Q: What surface does the binder cover on this target, threonylcarbamoyl-AMP synthase from Cellvibrionales?

The target sequence is: MDWMRHPDVIQAAKILREGGVVAVPTESVWGLSCDANNETAVRRLLTIKCRPESKGLILITDQIERLQPILETLPARTRLLIESSTVKHPVTCLVSHNGKVPKVILGDNKKVAVRVIKHPPARALCDHFGGLLVSTSANPNGQPPAKSNTEVRKYFSGLIDFFSPGGAGCAHNVSQIIDVASGDVIRPR

The starting 65-residue minibinder is: DLTEDEVDEVYEAGEEYSEKTGVSKEEVGRKILDWQQNPKKRRRLARLARKYRGDAEKLFSELFK

A model of the two together, with the target as the first chain:
């Protein structure tokens, strides 16, 4: 499947640029995403999730270079840890930011959570979007994250603007979370 | 265990190795992470990093064995 040419990936990217909330298949589960630079969209996503702003959100992108404008530095350690994420073993890195991450995304956290997404349908979506997306698991409060097209549509039909095509990947678990500076594993794989 | 400066040196060597050999940054980064998260490998990484300081190719040849 050539996801870059998929008409519904192109449509999902358009809806994201217009400030929509889109369900996106990721490495192990479905997520909800919106334009990281659109505070109204981010607040709508939090409302749909009933998620407290204090918890913060993850930033996803197709390439590490899109992260440079918000990170304090990007030394070899940070670069290689972010790049270590794979489809089978997704990794989210906690990284020092330069003060430009909106509070609504950062929450009460000192560090920003970032991932370069490798799952092909989601990577193609990020490429077409051309910027940073927020991401959070696609589940109502108290429910498990959606793992299938059927589950995500059952959860969010009528509540969000679009469902990006594809399916969640084969990763066994949600992403490992690593603090880049300390090397601490905050959430194991 | 490695000091913070030594950890930074290992990652810098990893990036150099990737650039010189064409092994992807994904593979190199995953290798370092796997060795740091296993207690026996972490101790061995410390010894190899000190033994082969300044020689990224030899260090990573050992890690990729």
């Amino acid at each position: 499947m050539d996801w870059m040419r998929h008409p519904d990936v192109i449509q999902a990217a358009k809806i994201l640029r217009e400030g929509g909330v889109v369900a996106v298949p990721t490495e192990s589960v479905w997520g909800l995403s919106c334009d990281a630079n659109n505070e109204t969209a981010v607040r709508r996503l939090l409302t749909i999730k009933c998620r407290p702003e204090s918890k913060g959100l993850i930033l996803i992108t197709d390439q590490i270079e899109r992260l440079q404008p918000i990170l304090e530095t990007l030394p070899a350690r940070t670069r290689l840890l972010i790049e270590s994420s794979t489809v089978k073993h997704p990794v989210t890195c906690l990284v020092s930011h330069n003060g430009k991450v909106p509070k609504v995304i950062l929450g009460d956290n000192k560090k920003v959570a970032v991932r370069v997404i490798k799952h092909p349908p989601a990577r193609a979506l990020c490429d077409h979007f051309g910027g940073l997306l927020v991401s959070t698991s696609a589940n109502p409060n108290g429910q498990p994250p959606a793992k299938s097209n059927t589950e995500v549509r059952k959860y969010f039909s009528g509540l969000i603007d679009f469902f990006s095509p594809g399916g969640a990947g084969c990763a066994h678990n949600v992403s490992q979370i690593i603090d880049v500076a300390s090397g601490d594993v905050i959430r194991p794989r | 265990d490695l000091t913070e400066d030594e950890v930074d040196e290992v990652y810098e060597a990893g990036e150099e190795y990737s650039e010189k050999t064409g092994v992807s940054k994904e593979e190199v980064g995953r290798k370092i992470l796997d060795w740091q998260q296993n207690p026996k490998k972490r101790r061995r990484l410390a010894r190899l990093a000190r033994k082969y300081r300044g020689d990224a190719e030899k260090l990573f040849s050992e890690l990729f064995k």

A: It covers a target helix and the neighboring loops and strands. There, the target's hydrophobic L80, L81 and I178 are bordered by positively charged R77, R79, K118 and R189. The binder meets them with its first two helices. All structures and effects on binding here are computed predictions, not measurements.

Q: The first step is R44->E. How does its predicted binding compare with the start?

A: It is about the same, so the starting design stays. The replacement reverses a charge in the binder's third helix, where neither side chain keeps contact with the target.

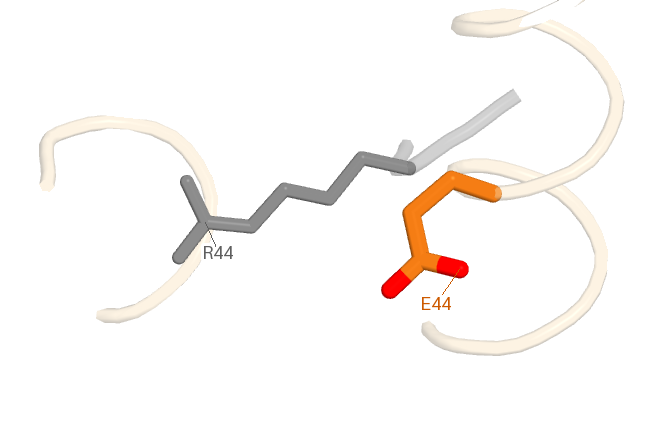
R44->E, with no target residue near enough to draw; close-ups show old side chains in gray, new ones in orange and target residues in blue. Throughout, dashed lines are the polar contacts of just the one model drawn; the text follows the consensus of the predictions, so the two can differ.

Q: Does Y11->V/E15->F reduce predicted binding?

A: Yes, sharply. In the first helix, Y11 rests against the target's R77, L80 and L81, while E15 touches target A76 and forms a salt bridge with R79. The variant cannot be placed reliably. Losing the ring, the charge or both could be responsible.

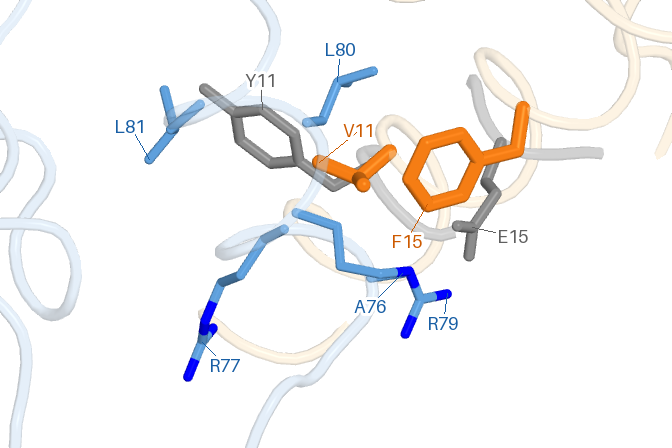
Y11->V/E15->F beside target A76, R77, R79, L80 and L81.

Q: Does E27->K compromise the modelled binding?

A: No, it is a predicted improvement and is carried forward. Neither residue at this second-helix position holds on to the target. Elsewhere, binder E4 gains a backbone hydrogen bond to target R77, and binder R30 loses its bond to the backbone of target S84. These shifts do not clearly explain the gain.

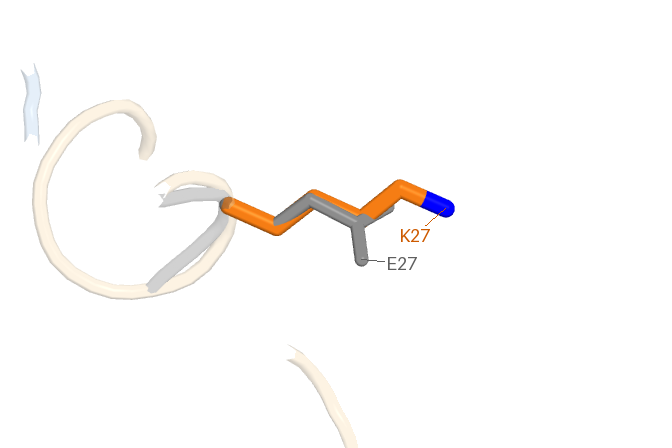
E27->K, with no target residue close enough to show.

Q: Would K25->R/V28->F be expected to bind better or worse than the best design so far?

A: Worse, by prediction. In the second helix, R25 keeps the lysine's packing against target L80 and E83 but brings its positive charge near target R79. V28 grazes target L80, whereas F28 makes no lasting contact. Charge repulsion or the bulky ring may be at fault.

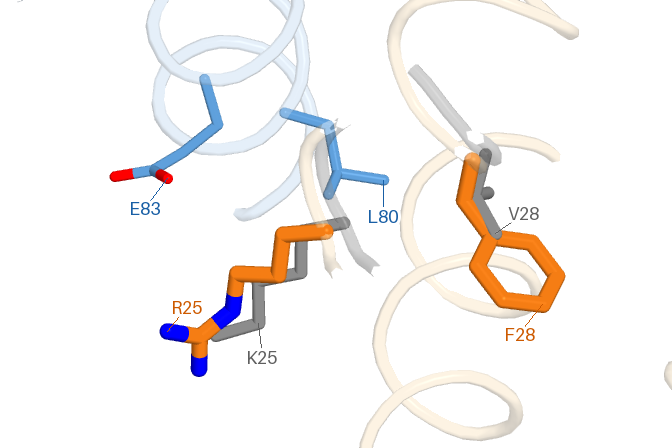
K25->R/V28->F beside target L80 and E83.

Q: Is Y11->H/L33->I harmful or helpful?

A: Very harmful, the prediction suggests. H11 retains the tyrosine's contacts with target A76, R77 and L80 but loses L81. In the second helix, I33 meets target L81 and I178 as leucine does. The smaller, more polar histidine may cover the patch less well, though the two replacements are not separated.

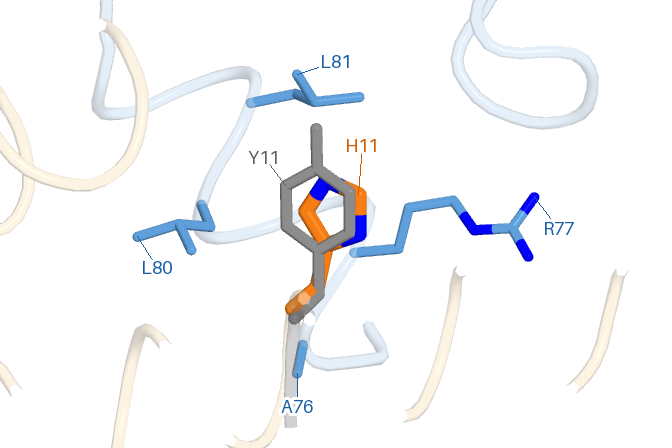
Y11->H among target A76, R77, L80 and L81.

Q: How does E4->D stack up against the best design so far?

A: Roughly level in predicted binding, so E4 stays. Both acids, near the start of the first helix, form a salt bridge and a backbone hydrogen bond with target R77. The shorter side chain apparently still reaches.

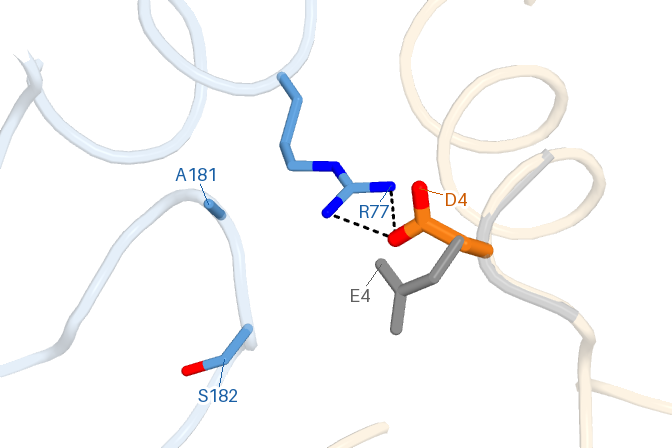
E4->D near target R77, A181 and S182.

Q: How is the D5->E variant expected to bind?

A: More tightly than the best design so far, according to the prediction, so it is kept alongside E27->K. Neither acid at this first-helix position steadily touches the target, and binder E4 loses its backbone hydrogen bond to target R77. The contacts leave the gain unexplained.

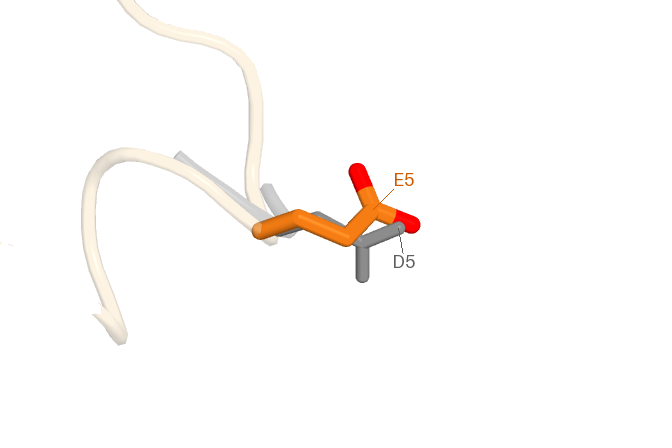
D5->E, with no target residue within drawing distance.

Q: Does R30->A reduce predicted binding?

A: No, it holds about level, and R30 is retained. In the best design so far, this second-helix arginine only brushes target S84, T86, H89, V91 and Q176, so there may be little to lose. Alanine just grazes S84, and binder L33 loses its packing against target L81.

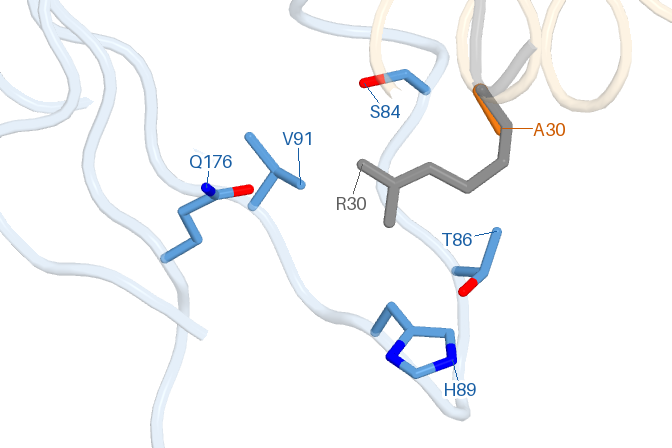
R30->A near target S84, T86, H89, V91 and Q176.

Q: Does L33->Y compromise the modelled binding?

A: Yes, severely. Tyrosine keeps leucine's contacts with target L81 and I178, and adds packing and a hydrogen bond to the backbone of target G183. Those contacts do not explain the drop, although a larger, polar-tipped ring may fit this hydrophobic spot poorly. Extra contacts need not make a better design.

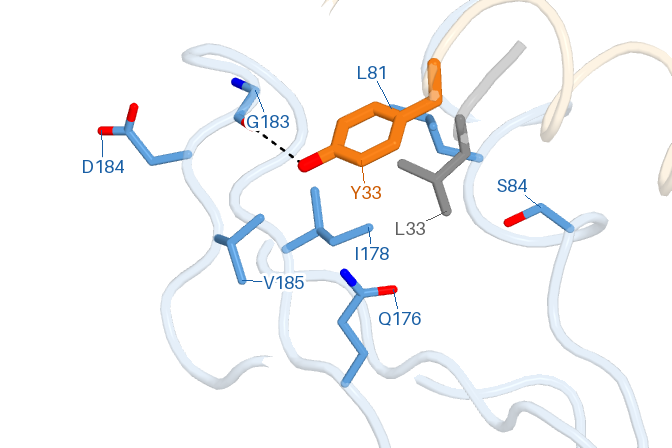
L33->Y with nearby target residues, including L81, I178 and G183.

Q: Would Y11->L/G29->R be predicted to bind better or worse?

A: Far worse, with no dependable placement on the target. The pair removes the ring lying against target A76, R77, L80 and L81. It also puts a long, charged side chain in the second helix where glycine skims target L80 and S84. This step alone cannot divide the blame.

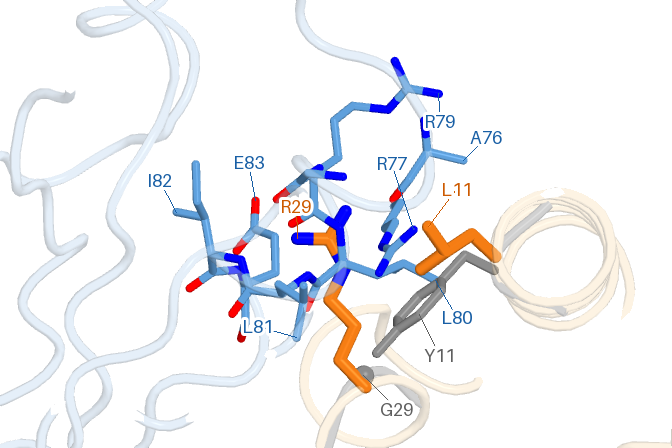
Y11->L/G29->R laid onto the earlier design's pose, beside target residues A76 through E83.

Q: Is Y11->L alone harmful or helpful?

A: It is predicted to be very harmful, and again the binding position is uncertain. Replacing the tyrosine is therefore enough, even without G29->R. Leucine is hydrophobic, but probably cannot span target A76, R77, L80 and L81 as the broad ring does.

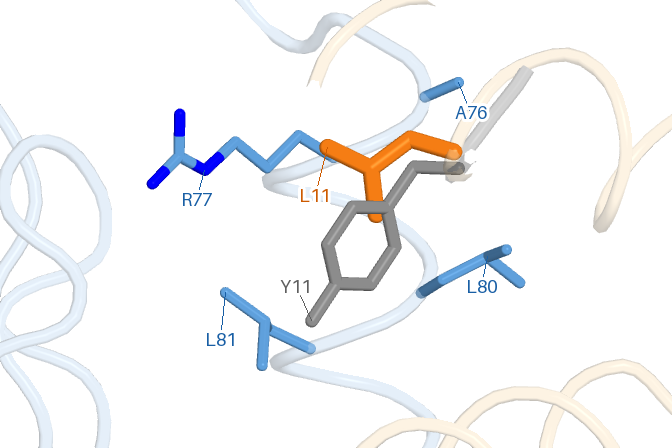
Y11->L overlaid on the earlier pose, with target A76, R77, L80 and L81.

Q: How does D8->G/Q37->V stack up?

A: Far behind the best design so far in predicted binding. In the first helix, glycine gives up D8's salt bridge with target R77. In the second, valine keeps Q37's contact with target V185 but loses its hydrogen bond to Q176. Either loss could matter, and glycine may also loosen the helix.

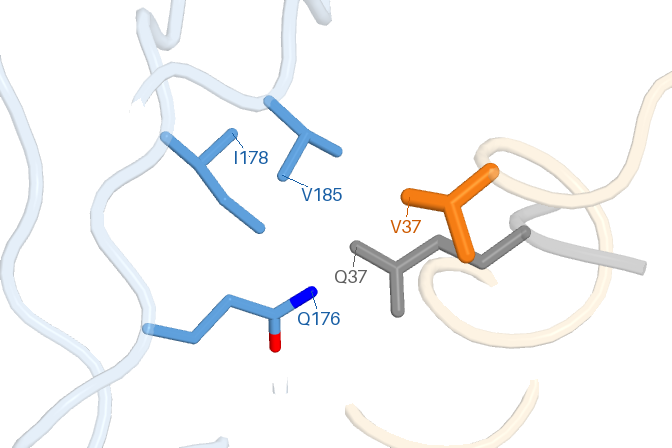
Q37->V beside target Q176, I178 and V185.

Q: How does I32->A compare with the best design so far?

A: It is predicted to bind more weakly. I32, in the second helix, only lightly touches target L80, and alanine has no steady contact. So small a loss suggests isoleucine may also support the binder's own packing.

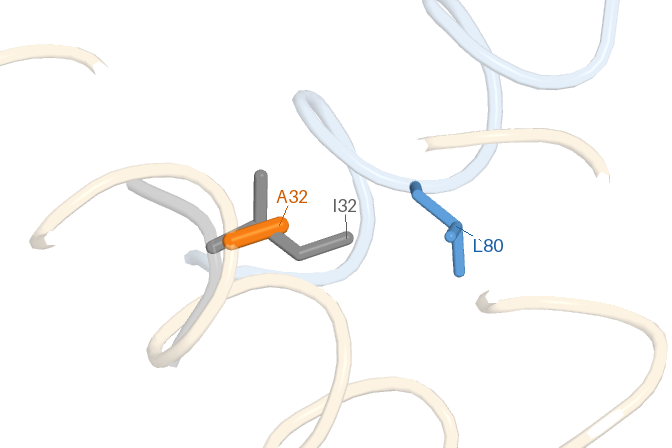
I32->A near target L80.

Q: Does E26->K reduce predicted binding?

A: Yes, greatly. E26, in the second helix, lies against target T86 and forms a salt bridge with target K118. With lysine there, no trustworthy complex emerges, plausibly because attraction turns into repulsion.

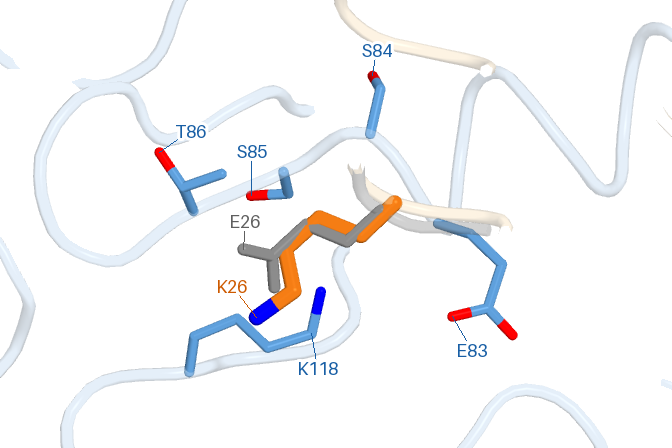
E26->K beside target E83, S84, S85, T86 and K118.

Q: Does Y11->K compromise the modelled binding?

A: Yes, badly, and the binder's placement is unresolved. Lysine lacks the flat ring that covers target A76, R77, L80 and L81, and would bring positive charge near R77. As with the other replacements here, losing tyrosine's fit is a likely cause.

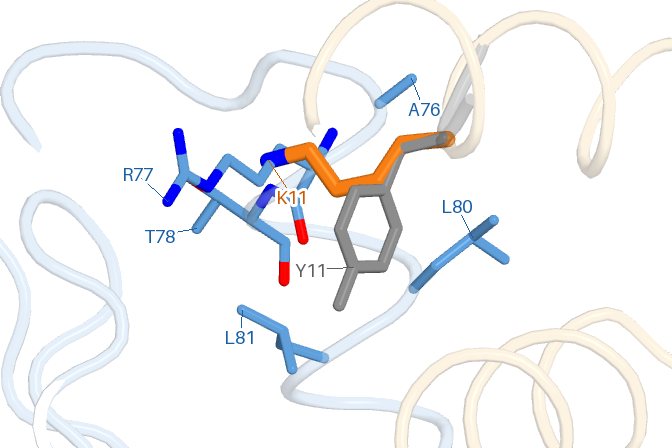
Y11->K laid onto the earlier pose, with target A76, R77, T78, L80 and L81.

Q: Would E12->R/K25->Y be expected to bind better or worse?

A: Better, by prediction, and both replacements are kept. In the first helix, R12 settles against target A76, which E12 only grazes. Y25 keeps the lysine's contacts with target L80 and E83 and adds packing against R79. An uncharged ring may suit that positive neighbor, but neither replacement can be credited alone.

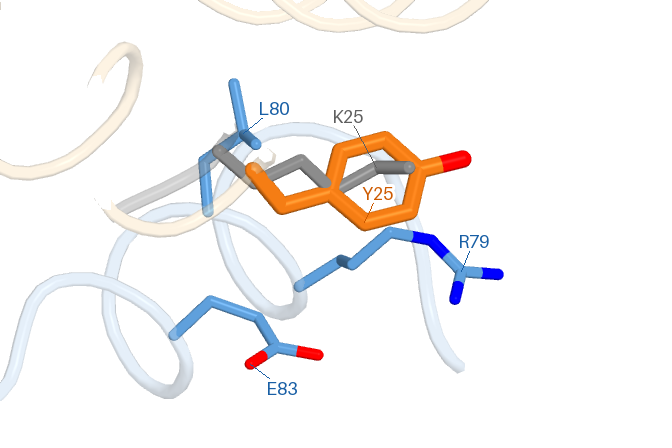
K25->Y beside target R79, L80 and E83.

Q: Is E4->F harmful or helpful?

A: Very harmful in the prediction, which finds no reliable binding arrangement. Phenylalanine cannot make E4's salt bridge with target R77. Since aspartate is tolerated here, the negative charge seems more important than its exact reach.

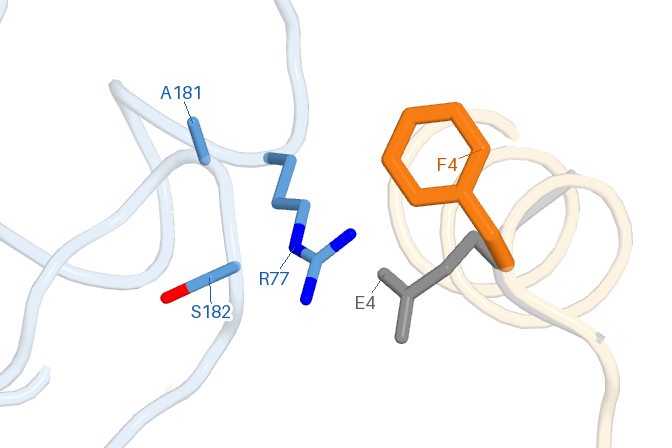
E4->F overlaid on the earlier pose, near target R77, A181 and S182.

Q: Which design is best overall?

A: The one carrying D5->E/E12->R/K25->Y/E27->K, which has a confidently modelled interface and is predicted to bind far better than the start.

Its sequence is: DLTEEEVDEVYRAGEEYSEKTGVSYEKVGRKILDWQQNPKKRRRLARLARKYRGDAEKLFSELFK

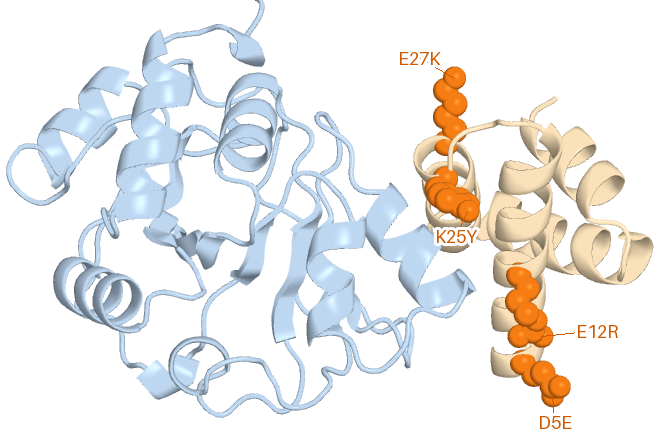
The final complex, with the target in pale blue, the binder in pale orange and side chains that differ from the start as orange spheres.

Q: What does this target want from a binder?

A: The predictions favor close hydrophobic packing bordered by acids. Binder Y11 covers target A76, R77, L80 and L81, while binder L33 meets target L81 and I178. Acids at binder positions 4 and 26 pair with target R77 and K118, respectively. Binder D8, E15 and Q37 also look worth keeping for their bonds to target R77, R79 and Q176, though that evidence comes from paired replacements.

Within the binder, the predictions also favor R12 together with Y25, retaining I32, and E5 and K27 for reasons the contacts do not reveal. Positions 30 and 44 tolerate the replacements tried. The predictions argue against giving up Y11, putting tyrosine at 33, shrinking 32 to alanine, or trading the acid at 4 for a hydrophobic ring or the acid at 26 for a positive charge.